Engineer: The target is bacterial acyl carrier protein: MTNLTRDDVLQTVRRLIVEVVGDDLDMTGPIELATSFGRDLELESIEFVALAEKLQQHYGDAVDFTAWLADKDLDEIIALTVGDLVEYIAACRS

The starting design is a 94-residue minibinder: SPPRGLSLEALMEVYEEVAEIFGEDDERFEAFLEELAREAPELREAVEAFRRAAEKRPGRSAIDYFGQFLIFASRYLPADELFRRVREVAREFR

Where do they meet?

Analyst: Every structure and effect here comes from comparing computed predictions, not from measurement. Binder helix 1 lies against target I46 and V49. Helix 4 hydrogen-bonds to target S45 and packs against F48, L69, L74, I77 and I78. Binder helix 3 and the following loop reach target L74 and D75. The site mixes hydrophobic side chains with many acidic ones.

Engineer: In the first round, does A49R/F66I reduce the binder's affinity for the target?

Analyst: Yes, predicted affinity falls, so the start remains the baseline. In helix 3, A49 only grazes target L74, while arginine forms a salt bridge with target D73. In helix 4, F66I loses a backbone hydrogen bond to target S45. Binder Q68 also leaves target F48, and binder R75 loses its bond to target D71. These losses may outweigh the new bridge, but neither swap is isolated.

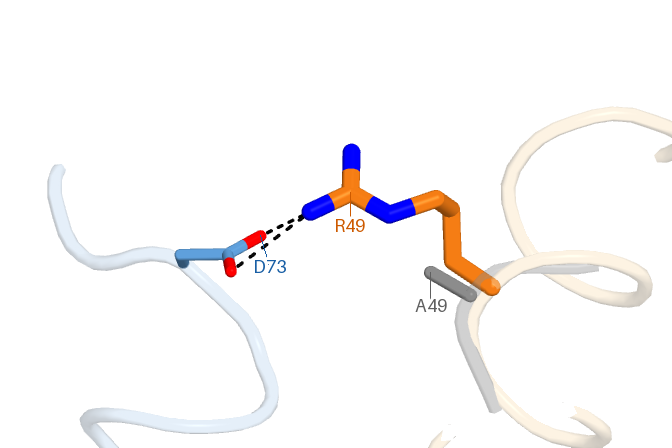
Binder A49R beside target D73, with the old side chain gray, the new one orange and target residues blue. Here and below, any dashes link polar atoms that lie close in one sampled model; the text goes by what most predictions agree on, which may be fewer bonds.

Engineer: Is R57H/R75Q favourable or unfavourable for binding?

Analyst: Unfavourable, as modelled. At loop position 57, histidine still touches target I78 but loses arginine's salt bridge to D75. In helix 4, R75 hydrogen-bonds to the target backbone at A70, D71 and K72, whereas the shorter glutamine reaches only A70. Both swaps remove positive charge facing an acidic surface, which plausibly explains the drop.

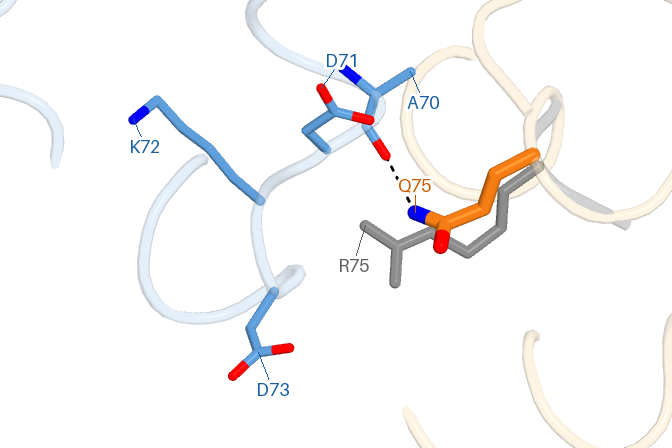
Binder R75Q with target A70, D71, K72 and D73.

Engineer: Is the R60F/R75L variant a stronger binder than the baseline?

Analyst: No, it is predicted to be weaker. Binder loop residue R60 hydrogen-bonds to the backbone of target L43, and phenylalanine finds no lasting contact. Leucine at 75 rests against target A70, but its side chain cannot donate arginine's hydrogen bonds. Either swap could be responsible.

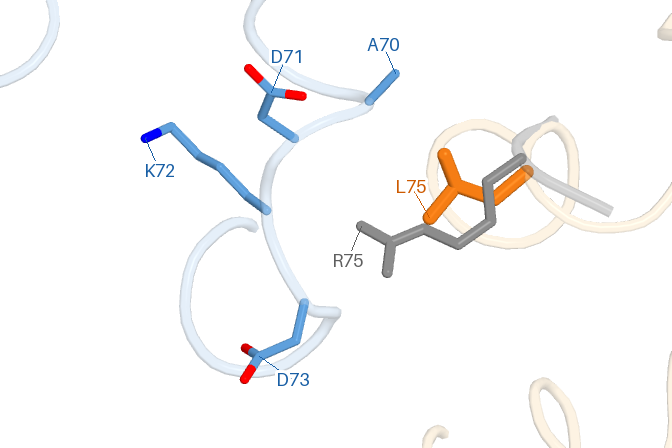
Binder R75L with target A70, D71, K72 and D73.

Engineer: Gain, loss or no change from R60H/I71M?

Analyst: A large predicted loss. Histidine at 60 gives up the bond to target L43. In helix 4, I71 sits against target L69 and A70, while methionine keeps L69 and reaches F48 and V49. Binder R75 also loses its bond to target D71. The longer side chain may disturb how the helix sits, though this pairing cannot establish that.

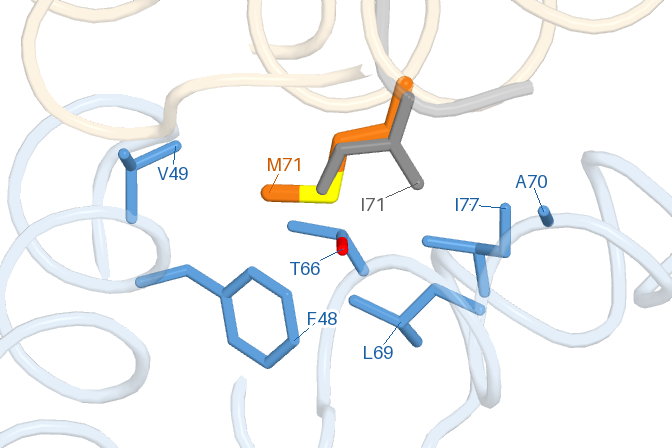
Binder I71M among target F48, V49, L69 and A70.

Engineer: Does A53R reduce affinity?

Analyst: Yes, the computed reduction is large. A53 in helix 3 nestles against target L74. Arginine instead touches target I78 and forms a salt bridge with D75, while binder R57 loses its own bridge to that aspartate. The swap seems to displace an existing charge partner while sacrificing a compact hydrophobic contact.

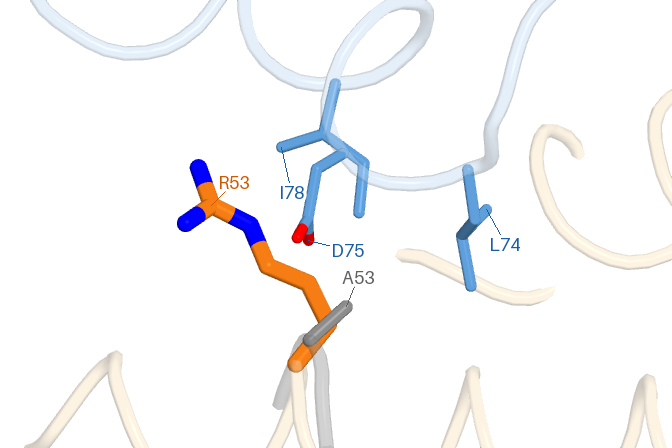
Binder A53R with target L74, D75 and I78.

Engineer: Is G67A favourable or unfavourable?

Analyst: Favourable in the prediction, and it enters the baseline. This helix 4 position keeps its backbone hydrogen bond to target S45, and the added methyl group now packs against that serine. Binder R60 also gains a bond to the backbone of target G38. Alanine probably fills a small gap, and it generally stabilises helices better than glycine.

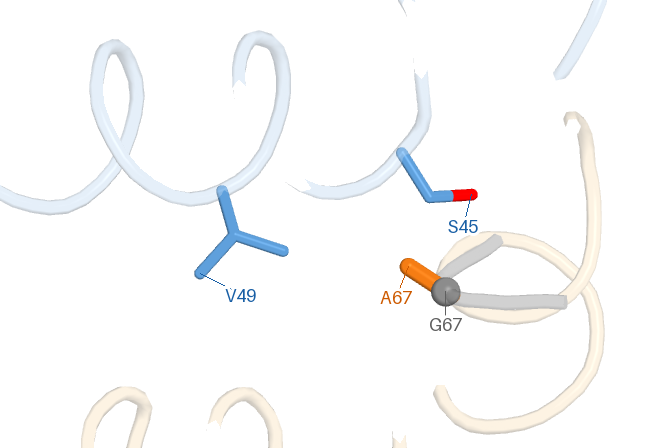
Binder G67A with target S45 and V49.

Engineer: Is M12Q/Q68Y stronger than that new baseline?

Analyst: Yes, it is predicted to be stronger, and both swaps carry forward. In helix 1, glutamine at 12 touches target I46 and V49, as methionine does. In helix 4, tyrosine at 68 trades a hydrogen bond to target S45 for packing against it, and keeps F48, I77 and I78. Binder D64 and A67 gain packing against target E44 and I46 respectively, while binder L6, Y15 and E16 shed some contact. The aromatic ring may fill this hydrophobic patch better, but the credit belongs to the pair.

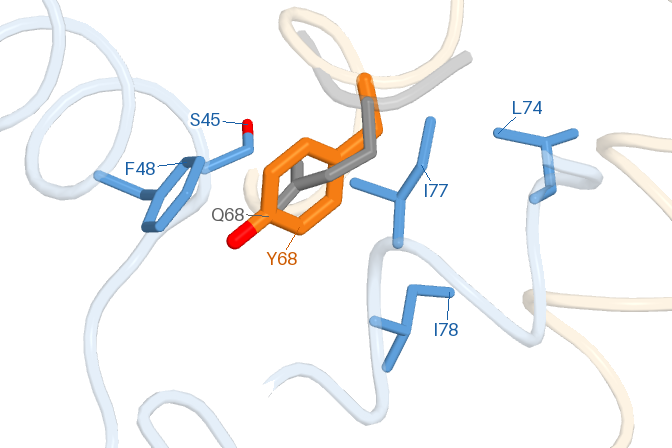
Binder Q68Y among target S45, F48, L74, I77 and I78.

Engineer: Gain, loss or no change from E55A/R75K?

Analyst: Essentially no predicted change, so the baseline stays. Position 55 in helix 3 has no stable target contact either way. Binder R75 now bonds to the target backbone at A70 and K72 and forms a salt bridge with D73. Lysine keeps the K72 and D73 interactions, suggesting that another long, positive side chain can serve.

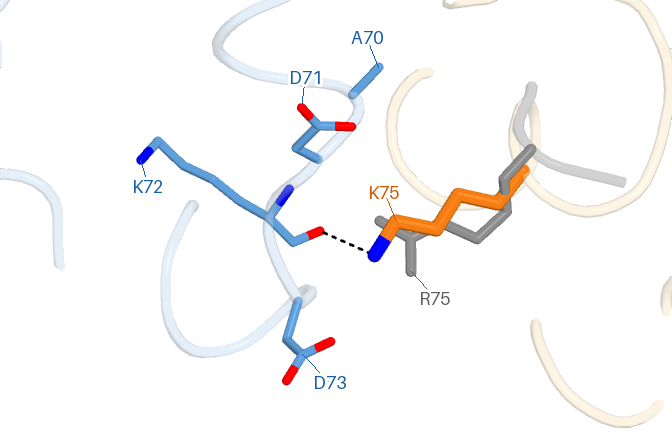
Binder R75K with target A70, D71, K72 and D73.

Engineer: Does F72Y reduce affinity?

Analyst: No, expected affinity is about the same, and the swap is not kept. Either ring at this helix 4 position lies against target D73 and L74. The added hydroxyl finds no new partner, so the ring probably does the work.

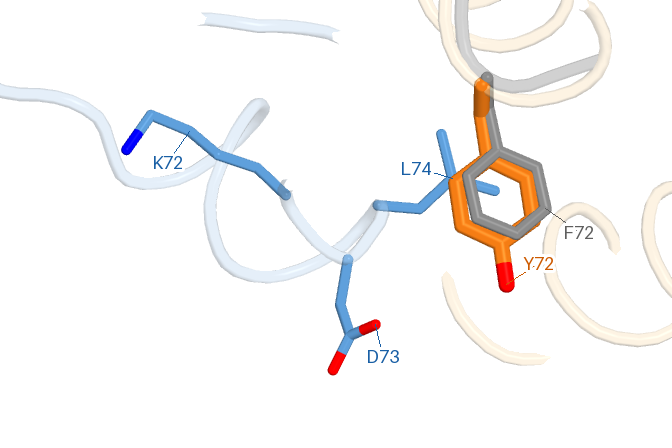
Binder F72Y with target K72, D73 and L74.

Engineer: Is L6F/R60A favourable or unfavourable?

Analyst: Neither; it looks neutral in the model, and the baseline holds. At loop position 6, phenylalanine contacts target T66 just as leucine does. Alanine at 60 loses the bond to target L43. That bond therefore seems dispensable, unless L6F compensates, which hints that the partner swaps matter more in the earlier R60 rounds.

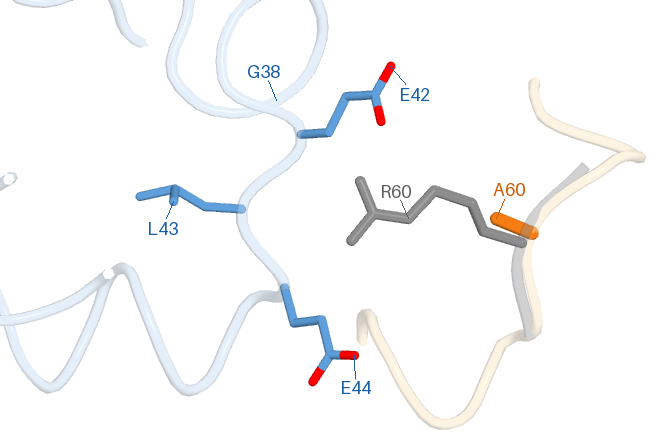
Binder R60A with target G38, E42, L43 and E44.

Engineer: Is the E92R variant stronger than the baseline?

Analyst: No, it is predicted to be about equivalent and is not adopted. Neither side chain at this helix 5 position engages the target. Positive charge away from the interface apparently adds little, even against an acidic partner.

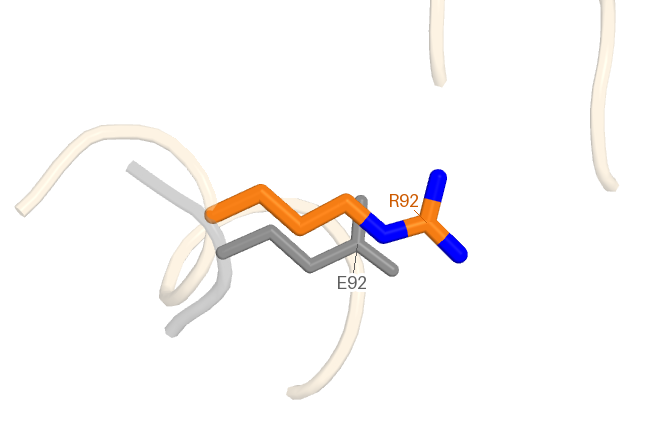
Binder E92R, with no target residue near enough to draw.

Engineer: Gain, loss or no change from F66H/F72W?

Analyst: A large computed loss. Histidine at 66 loses the backbone hydrogen bond to target S45, as isoleucine does, so phenylalanine may help position that backbone. Tryptophan at 72 keeps target D73 and L74 and adds K72. Its bulk could also carry a cost, and this round cannot separate the effects.

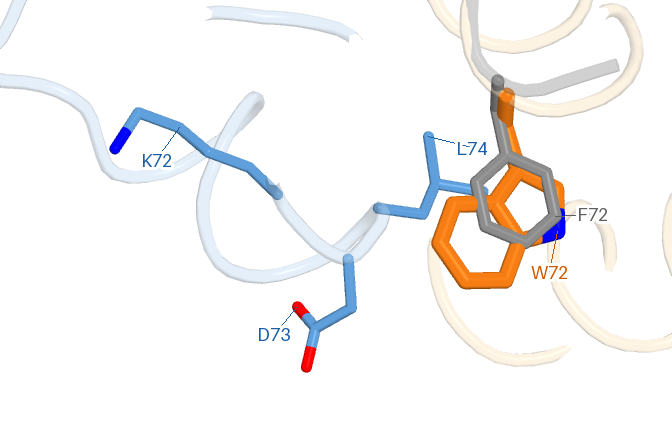
Binder F72W with target K72, D73 and L74.

Engineer: Does F69K reduce affinity?

Analyst: Yes, predicted affinity drops sharply. F69 in helix 4 only brushes target L74, and lysine makes no persistent contact. Its neighbours change more: binder F50 and F72 both leave target L74, and F72 also leaves D73. Binder Y68 picks up target L74 and binder Q12 reaches target A50, without rescuing the design. F69 likely supports the binder's aromatic cluster, where a charge would fit poorly.

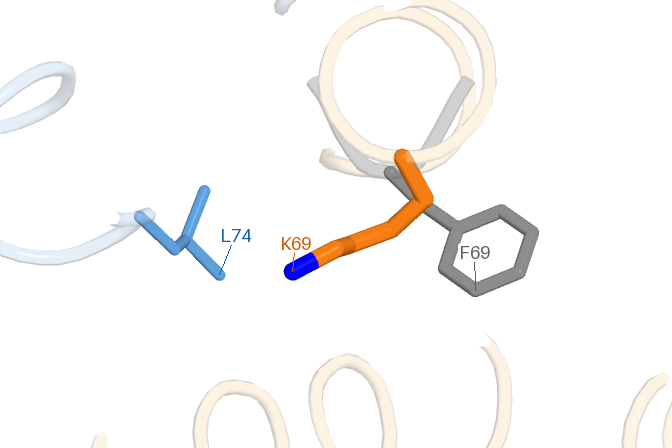
Binder F69K with target L74.

Engineer: Is R4Y/R75L favourable or unfavourable?

Analyst: Unfavourable, by prediction. In this baseline, loop residue R4 only skims target D61, D64 and T66, and tyrosine holds no contact. Leucine at 75 packs against target A70, as binder I71 now does, but forfeits the backbone bonds and the salt bridge to target D73. That seems the likelier cause, although R75L never appears alone.

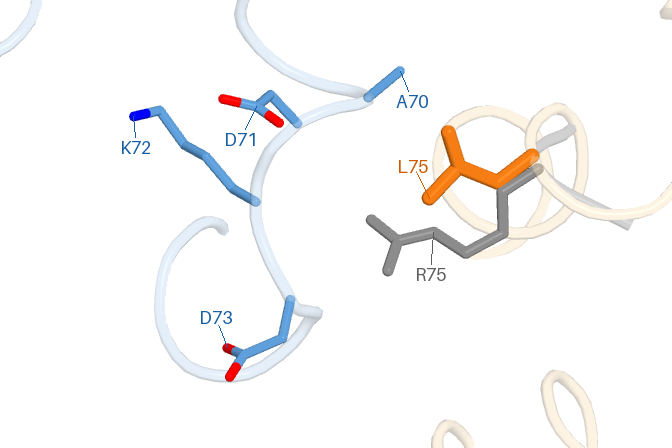
Binder R75L beside target A70, D71, K72 and D73.

Engineer: Is F66W/A67S stronger than the baseline?

Analyst: No, it is modelled as far weaker. Serine at 67 adds a side-chain hydrogen bond to target S45 but loses alanine's packing against I46. Tryptophan at 66 loses the backbone bond to target S45, and binder D64 stops packing against target E44. The added bond apparently cannot offset a poorer local fit, whichever swap causes it.

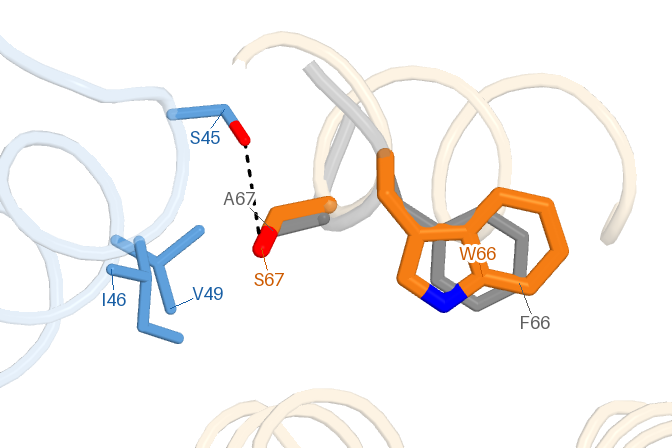
Binder F66W/A67S with target S45, I46 and V49.

Engineer: Gain, loss or no change from Q12A/F72A?

Analyst: A predicted loss. Binder Q12 covers target I46 and V49, while alanine scarcely reaches I46. Removing the ring at 72 ends its contact with target D73 and L74. Both swaps strip away packing, so either or both may contribute.

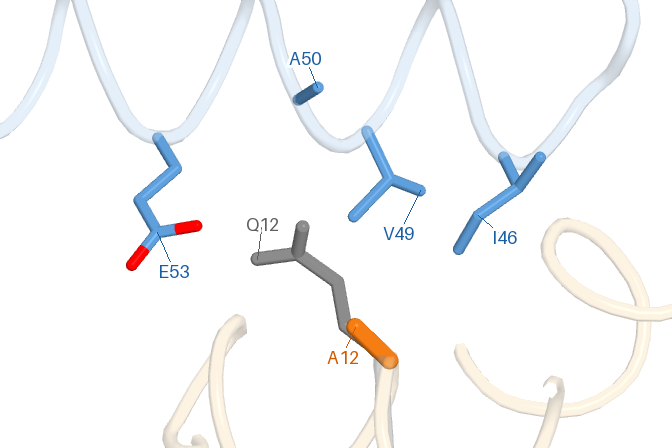
Binder Q12A with target I46, V49, A50 and E53.

Engineer: Does R85V reduce affinity?

Analyst: No, computed affinity stays about level, and the baseline is unchanged. Position 85 lies in helix 5, where neither arginine nor valine maintains contact with the target, so there is probably little to gain or lose.

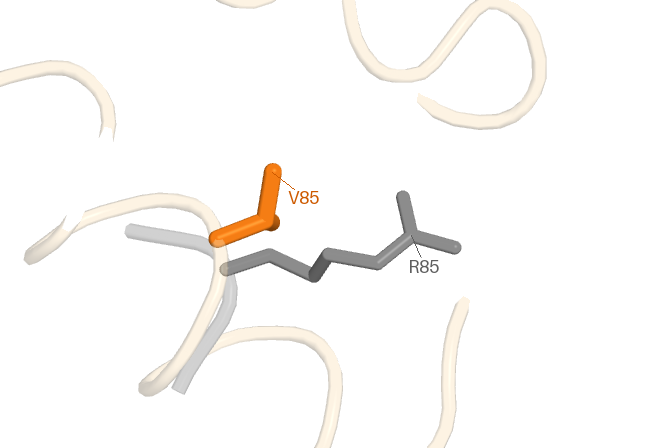
Binder R85V, with no target residue near enough to draw.

Engineer: Is D64E favourable or unfavourable?

Analyst: Neither; it is predicted to be roughly neutral and is not kept. In helix 4, both residues bond through their backbone to target S45 and lie against the like-charged target E44. Lengthening the side chain preserves those bonds and presumably leaves any repulsion in place.

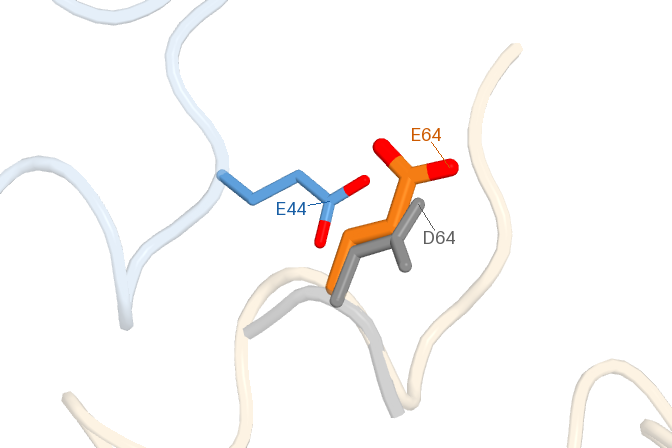
Binder D64E with target E44.

Engineer: Which design is best overall?

Analyst: The M12Q/G67A/Q68Y variant, predicted to bind far better than the start, with a confidently modelled interface: SPPRGLSLEALQEVYEEVAEIFGEDDERFEAFLEELAREAPELREAVEAFRRAAEKRPGRSAIDYFAYFLIFASRYLPADELFRRVREVAREFR

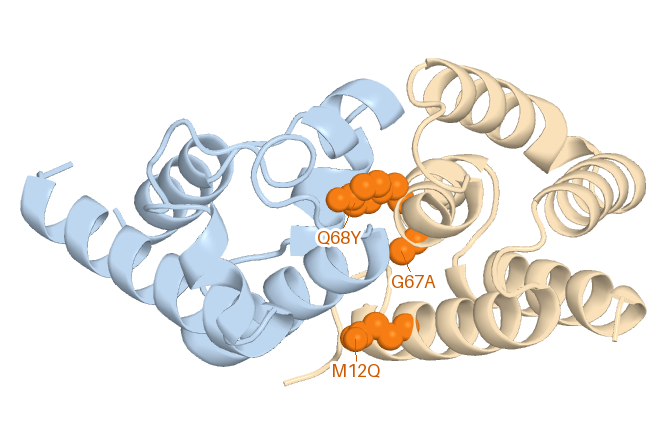
The final complex, with the target pale blue, the binder pale orange and the side chains changed by M12Q/G67A/Q68Y as orange spheres.

Engineer: What does this target want from a binder?

Analyst: The predictions favour a closely seated helix 4, with the backbone of binder positions 64, 66 and 67 hydrogen-bonded to target S45. They favour alanine over glycine at 67 and, together with Q12, tyrosine at 68 against target F48, I77 and I78. Binder L8, L11, Q12 and Y15 cover the patch around target I46 and V49, and binder I71 meets target L69.

Around target L74, they favour phenylalanine or tyrosine at binder 72, supported by F50 and F69, with alanine kept at 53. Positive charge looks useful where it has a partner: binder K56 and R57 at target D75, and arginine or lysine at binder 75 for target D73 and the nearby backbone.

The clearest things to avoid are lysine at 69 and a competing arginine at 53. Paired swaps also argue, less directly, against replacing F66, lengthening I71, removing the charge at 75, or trimming 12 and 72 to alanine. Charge changes away from the interface bring no predicted benefit.